User: The target is the polyhydroxyalkanoic acid system protein from Sphingomonadaceae.

Target sequence: MATPTIIEIPHNLGRDEARRRMAAGIGKLASHIPGGAATVTHSWPSQDQLSLTVTTMGVEVPCTVDAQDTRLRVTLQLPAMLGLMSGPIKAIVQKQGERLLLDKKPDQTA

Starting minibinder: GPEAEEAASEALARRNPWLRFFRMLTRAIILVTKKMLRAMREGSPEALEKFIREFVREAEKLV

Modelled complex:
Amino acid sequence: MATPTIIEIPHNLGRDEARRRMAAGIGKLASHIPGGAATVTHSWPSQDQLSLTVTTMGVEVPCTVDAQDTRLRVTLQLPAMLGLMSGPIKAIVQKQGERLLLDKKPDQTA
Amino acid sequence: GPEAEEAASEALARRNPWLRFFRMLTRAIILVTKKMLRAMREGSPEALEKFIREFVREAEKLV
Repeated sequence: MATPTIIEIPHNLGRDEARRRMAAGIGKLASHIPGGAATVTHSWPSQDQLSLTVTTMGVEVPCTVDAQDTRLRVTLQLPAMLGLMSGPIKAIVQKQGERLLLDKKPDQTA
Repeated sequence: GPEAEEAASEALARRNPWLRFFRMLTRAIILVTKKMLRAMREGSPEALEKFIREFVREAEKLV
């Protein structure tokens, strides 16, 4: 049962700055993944929409990441064999995404 | 110069939370696939529950 996993992560950067950071981050991604662990490829179907495909151990997982004004929408196309992990993956990506991308704390705790 | 600027740019890119986010996402996919393939090979409900718990714990460190 292959159901897309949709994750929405807030950010406070605005669409243009989010796009620029997405582009800078994705451009460096392949050099930060050991070549034997996975193959990662990406493309830009539109200015603010990133397509990322992770292939590992013969399993292909397409991802779409949409930069919006106040949020990032991540869509994971998990193959059926990973369907039971949809919840755990969503929880971790949501939690870590909020910790990494939401700029709420730096203006309060310095 | 240009070499110092490239080094500073690379260091800033490493500190880019969006690079770390994409790396975390990629590593989560790698980890869950590995755990699921092992659970399928072992073929027990206990193995599946074990690998899910291991995934959740280990995923906190994937950034």

All structures and binding outcomes discussed here are computed predictions, not measurements.

Is the binder swap L19Y expected to increase affinity for the target?

Model: Yes, an increase is expected, and this design becomes the baseline. In the binder's second helix, L19 lies against target G25, K28 and H32. Tyrosine keeps K28 and trades the other two for L29. Binder N16 loses a hydrogen bond to the backbone of target R21, and binder F22 and T26 lose some packing, so the broad ring may fit well enough to offset those costs.

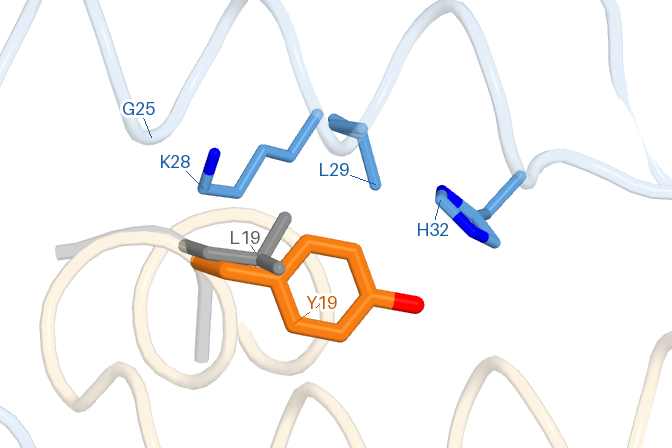
L19Y beside target G25, K28, L29 and H32, with the old side chain gray, the new one orange and target residues blue. Only one of the repeated predictions is pictured each time, with dashes for its possible hydrogen bonds; the text counts only contacts that most of the models share.

User: Where do the predictions put T26V+V63A: stronger binder, weaker binder or no change?

Model: Stronger binder, as modelled, so both swaps join the baseline. In the second helix, T26 touches target V54, while valine also reaches V40. Replacing a hydroxyl with a methyl plausibly suits these nonpolar neighbors. At the binder's tail, V63 rests on target Q96 and L100, which alanine only grazes. Neither swap can be credited alone.

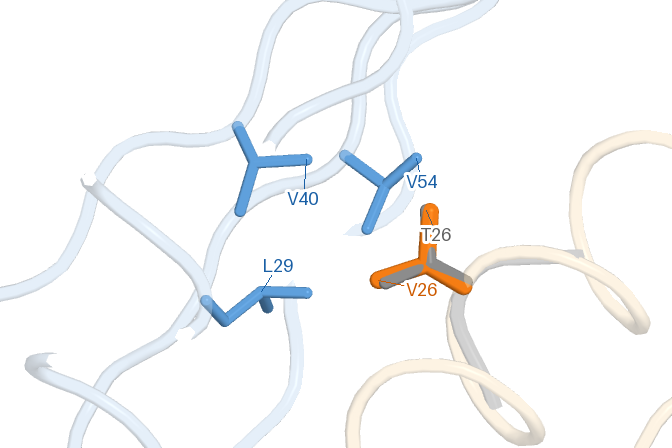
T26V with target L29, V40 and V54.

User: Can you tell me whether R23I+L25Y improves or worsens predicted binding?

Model: It worsens predicted binding greatly. Both swaps sit in the second helix. Isoleucine settles against target L29, which R23 hardly reaches. Tyrosine gives up the contact L25 makes with target V93 and meets L52, V54, C63 and L76 instead, while binder L12 and M24 also lose contacts. A bulky ring with a hydroxyl may fit this oily pocket poorly, though the two swaps cannot be separated.

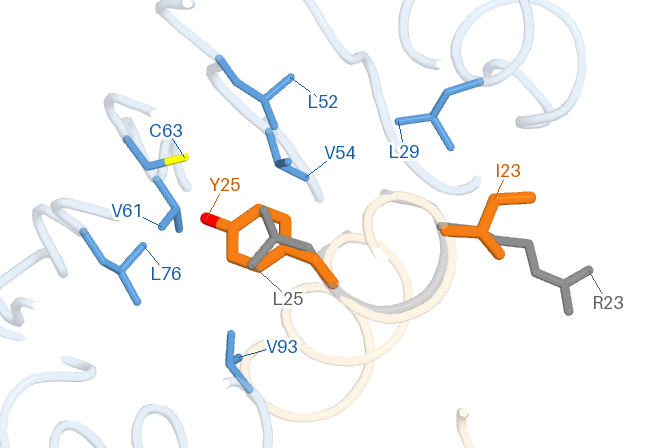
R23I+L25Y with target L29, L52, V54, V61, C63, L76 and V93.

User: Is I30T expected to raise affinity?

Model: No, a large decrease is expected. From the second helix, I30 covers target A37, A38 and T56, whereas threonine retains only A38. Binder T33 and K34 also let go of target M57, although a few contacts form elsewhere. Threonine branches like isoleucine but is probably too small and polar for this patch.

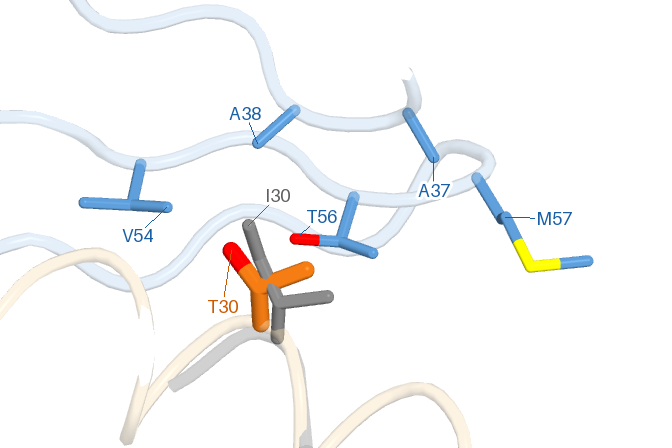
I30T with target A37, A38, V54, T56 and M57.

User: Sort I30L into one of three bins: stronger, weaker or unchanged.

Model: Weaker, by prediction. Leucine reaches the same target residues as isoleucine, A37, A38 and T56, while binder M36 loses target M85. The local contacts do not explain the drop. Since both side chains are similarly large and hydrophobic, the position of the branch may matter.

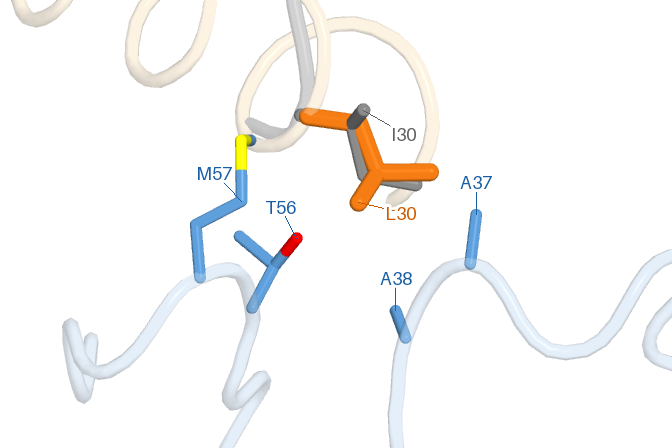
I30L with target A37, A38, T56 and M57.

User: Does F21N improve or worsen modelled binding?

Model: It worsens modelled binding sharply. Early in the second helix, F21 nestles against target I9, G97 and L101. The asparagine design cannot be placed reliably on the target, so its contacts are unknown. A short, polar amide is probably a poor substitute for a ring in this hydrophobic site.

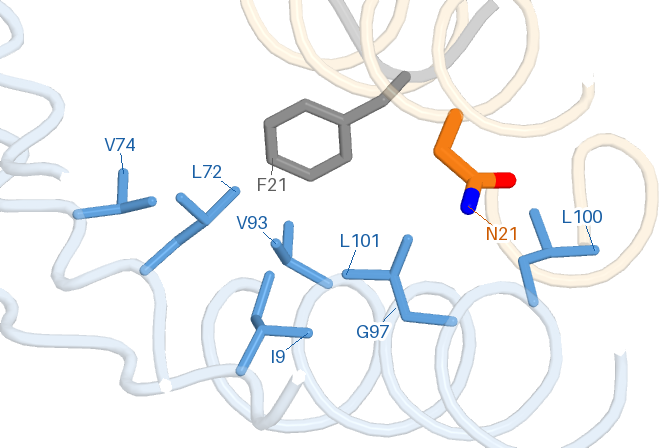
F21N with target residues including I9, L72, V93, G97 and L101.

User: Should we expect higher affinity from F21H?

Model: No, much lower affinity is expected. The predicted arrangement is again too uncertain to tell whether the contacts of F21 with target I9, G97 and L101 survive. Histidine is aromatic but smaller and more polar, which suggests that a ring alone is not enough here.

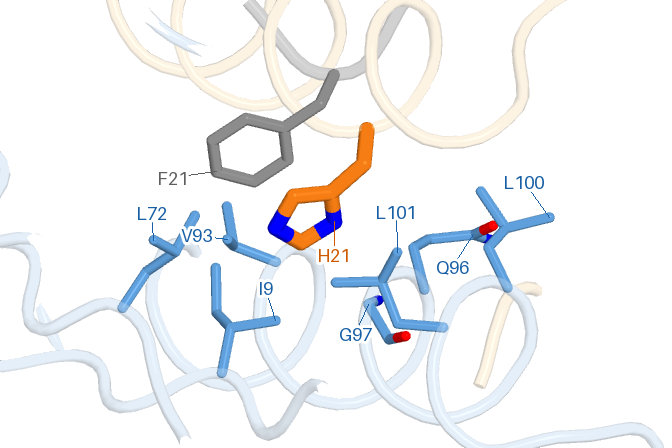
F21H with target residues including I9, V93, G97 and L101.

User: Would you class L37M as stronger, weaker or unchanged?

Model: About unchanged in predicted binding, so the baseline keeps leucine. Late in the second helix, L37 touches target M57 and M81, while methionine touches only M57. These loop residues seem to tolerate another hydrophobic partner, even with less contact.

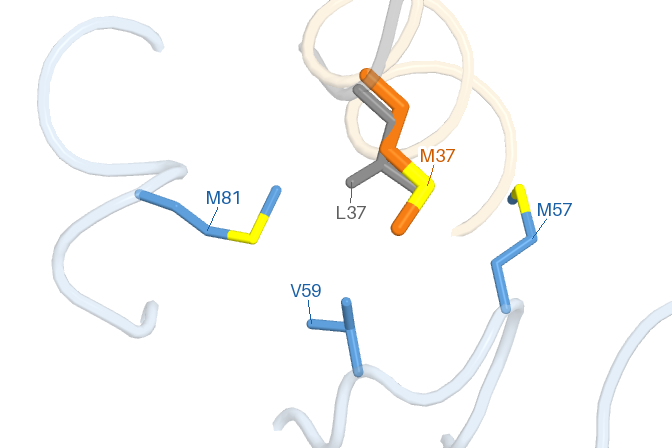
L37M with target M57, V59 and M81.

User: Can you tell me whether A8V+F21R helps or hurts?

Model: It hurts predicted binding badly. A8, in the first helix, only brushes target H32, whereas F21 sits against target I9, G97 and L101. The new design has no dependable placement from which to read contacts. Putting a charge in the phenylalanine site is a likely cause, consistent with the other polar swaps there, but A8V may contribute.

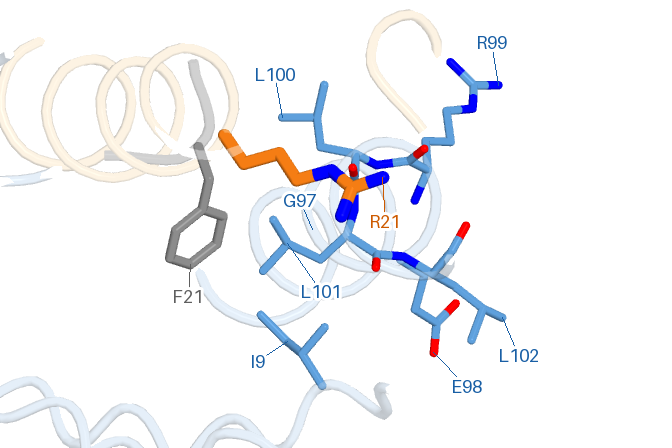
F21R, with the variant laid onto the earlier design's pose, near target residues including I9, G97, L100 and L101.

User: Is an increase in affinity expected for I30F?

Model: No, a decrease is expected. Phenylalanine keeps isoleucine's contacts with target A37 and T56 but exchanges A38 for M57. Taken with leucine and threonine, this suggests that hydrophobicity limits the damage, while isoleucine's particular shape fits best.

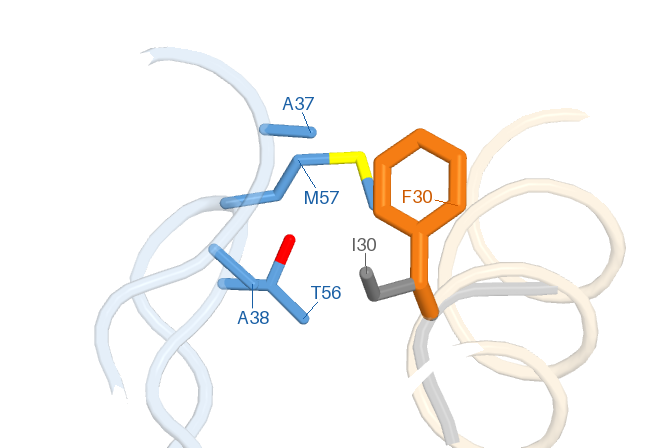
I30F with target A37, A38, T56 and M57.

User: Which bin does R20K fall into: stronger, weaker or no change?

Model: Weaker, according to the prediction. Near the start of the second helix, R20 leans on target L100, and lysine does the same. The swap preserves both the positive charge and the partner, so the contacts leave this result unexplained.

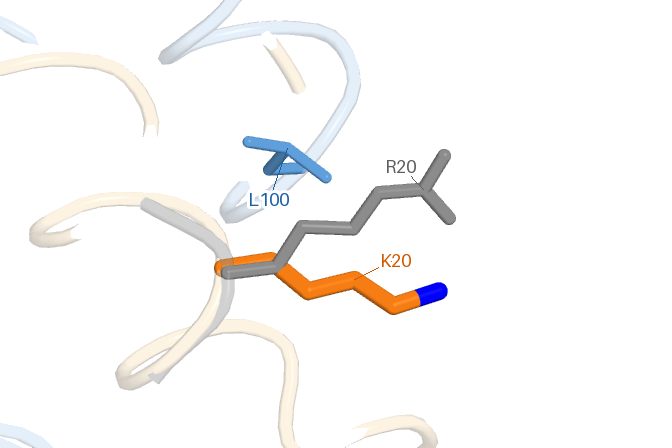
R20K with target L100.

User: Does Y19F make predicted binding better or worse?

Model: Neither; the prediction looks neutral, and tyrosine stays. In the current baseline, Y19 lies against target K28, L29 and H32, and phenylalanine keeps those partners. The hydroxyl appears dispensable, so the advantage over leucine probably comes from the aromatic ring.

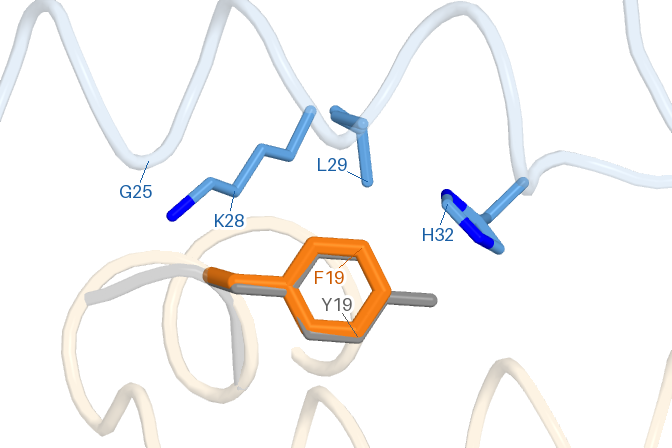
Y19F with target G25, K28, L29 and H32.

User: Is L12E expected to strengthen binding?

Model: No, weaker binding is expected. L12 reaches from the first helix to target K28 and H32, whereas glutamate finds no lasting partner. A nearby lysine does not guarantee a salt bridge. Leucine probably makes use of the lysine's hydrocarbon stem and the histidine's ring, surfaces less suited to a carboxylate.

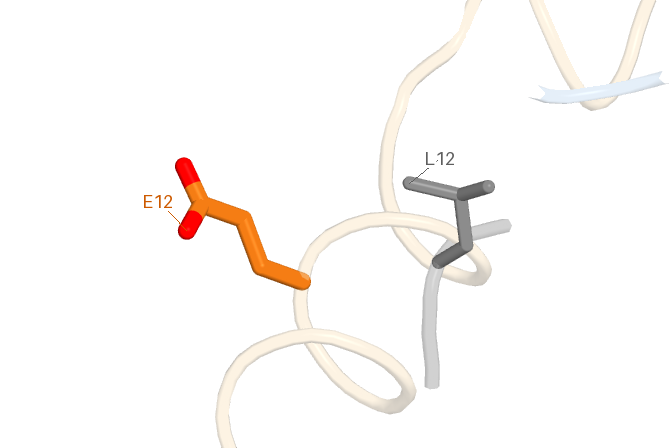
L12E, with the old binder laid onto the new pose and no target residue close enough to draw.

User: How would you sort W18F+A63P: stronger, weaker or unchanged?

Model: Weaker, as computed. At the start of the second helix, W18 contacts target L13, A18, R21, M22, L72 and L101, and phenylalanine keeps them all. At the tail, proline loses alanine's faint contact with target Q96 and L100. Some packing is gained elsewhere. The smaller ring may fill its pocket less fully, or proline may disturb the tail, but this design cannot distinguish the two.

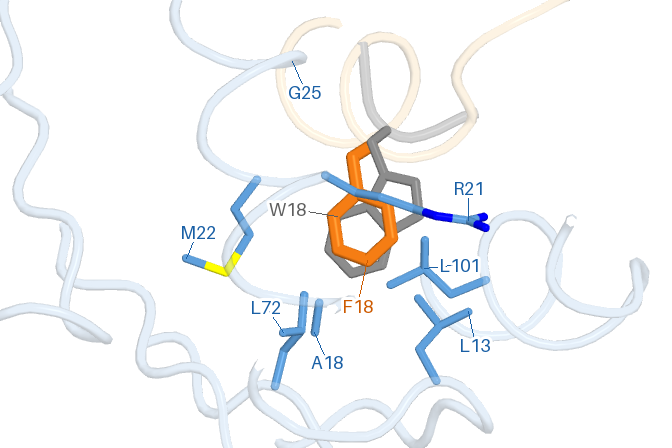
W18F with target L13, A18, R21, M22, G25, L72 and L101.

User: Can you tell me whether R20M+A59K improves or worsens the design?

Model: It worsens predicted binding by a wide margin. Methionine keeps the contact R20 makes with target L100. In the third helix, lysine touches target I92 as A59 does, but brings a positive charge close to target K95. Binder F55 loses target I89, and binder L12 loses target K28 and H32. Repulsion is a plausible cause, though losing arginine could matter too, as R20K suggests.

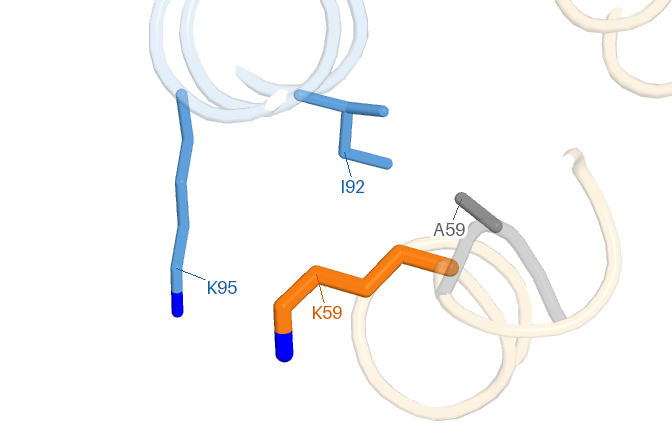
A59K with target I92 and K95.

User: Is V32A expected to increase affinity?

Model: Yes, an increase is expected, and the swap enters the baseline. At this second-helix position, alanine keeps valine's contacts with target M85 and I89, and binder A63 now rests against target Q96. The smaller side chain may let the binder seat more comfortably without giving up either partner.

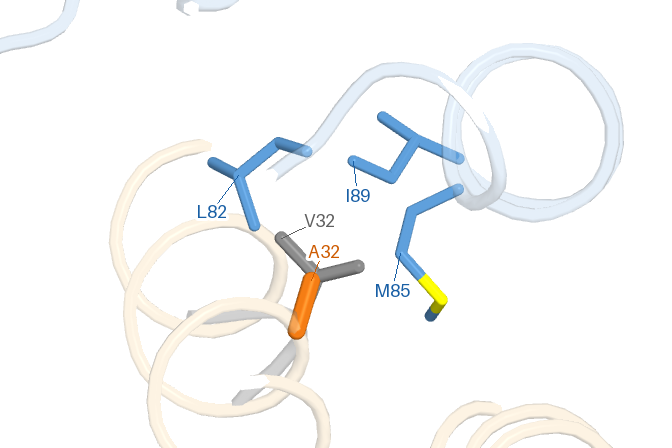
V32A with target L82, M85 and I89.

User: Does A32L belong under stronger, weaker or no change?

Model: Weaker in the prediction, so alanine stays. Leucine keeps target M85 and I89 and adds L82, and binder A28 gains target I89. However, binder L25 loses target L76, and binder A63 loses target Q96. Since valine also trails alanine, bulk here may compromise the fit elsewhere, even when it adds local contact.

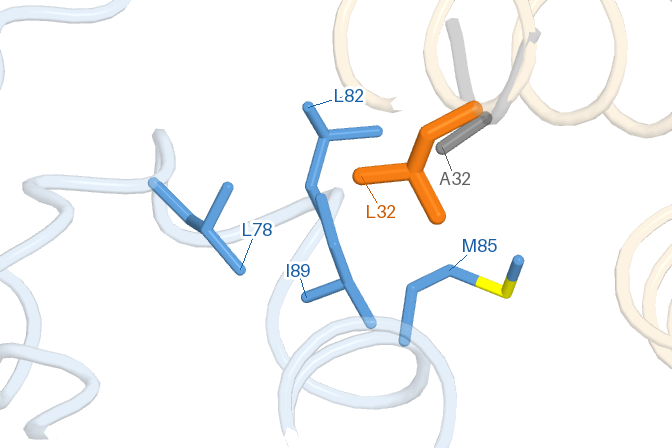
A32L with target L78, L82, M85 and I89.

User: Does L37F improve or worsen modelled binding?

Model: Neither; modelled binding is about the same, and leucine remains. Phenylalanine keeps leucine's contacts with target M57 and M81 and adds V59. Together with L37M, this suggests a forgiving position where several hydrophobic shapes serve equally well.

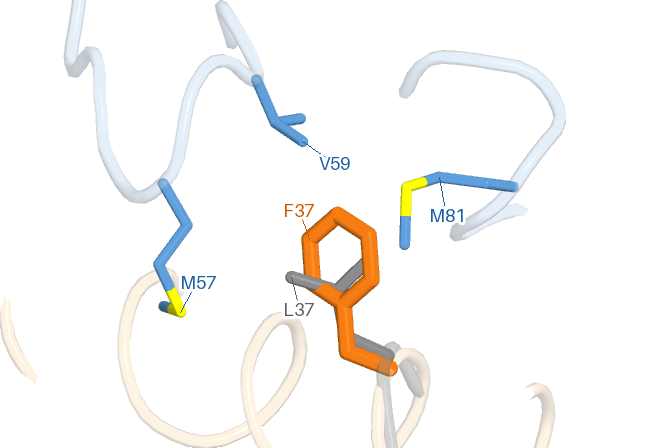
L37F with target M57, V59 and M81.

User: Which design comes out best overall?

Model: The one carrying L19Y+T26V+V32A+V63A. It is predicted to bind far better than the starting design, and its interface is modelled with confidence.

Its sequence: GPEAEEAASEALARRNPWYRFFRMLVRAIILATKKMLRAMREGSPEALEKFIREFVREAEKLA

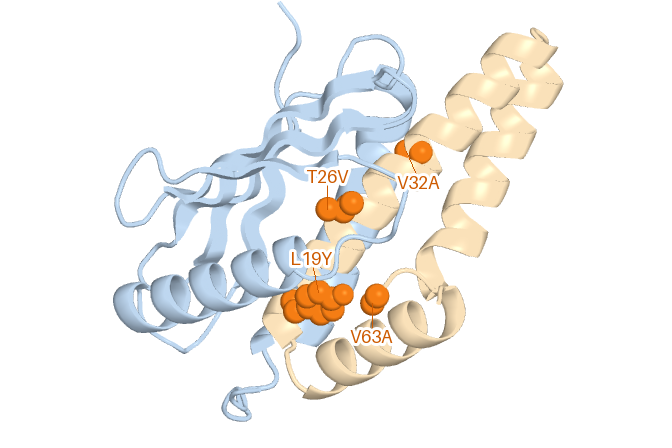
The whole final complex, with the target pale blue, the binder pale orange and the side chains of L19Y+T26V+V32A+V63A as orange spheres.

User: What does this target want from a binder?

Model: The predictions favor a long, mostly hydrophobic face on the binder's second helix, with aromatic residues at its start. Binder F21, against target I9, G97 and L101, has the clearest support, since every design with a polar or charged replacement fares far worse. Position 19 takes tyrosine or phenylalanine against target K28, L29 and H32. Binder W18 and F22 also pack extensively, although the first is changed only in a paired swap and the second is untested. Arginine is favored over lysine at 20.

Farther along the binder, the favored side chains are aliphatic and closely sized: isoleucine at 30 against target A37, A38 and T56, and alanine at 32 against target M85 and I89. Leucine at 25, valine at 26 and alanine at the tail belong to the best design, though their support comes from paired swaps. Position 37 accepts leucine, methionine or phenylalanine.

On the flanking helices, binder L12 is favored over glutamate beside target K28 and H32. Binder F55 and A59 lie against the target helix bearing I89 and I92, and binder E60 forms a modelled salt bridge with target K95.

The predictions argue against polar residues at binder positions 21 and 30 and extra bulk at 32. More tentatively, they disfavor tyrosine at 25 and a positive charge at 59, next to target K95.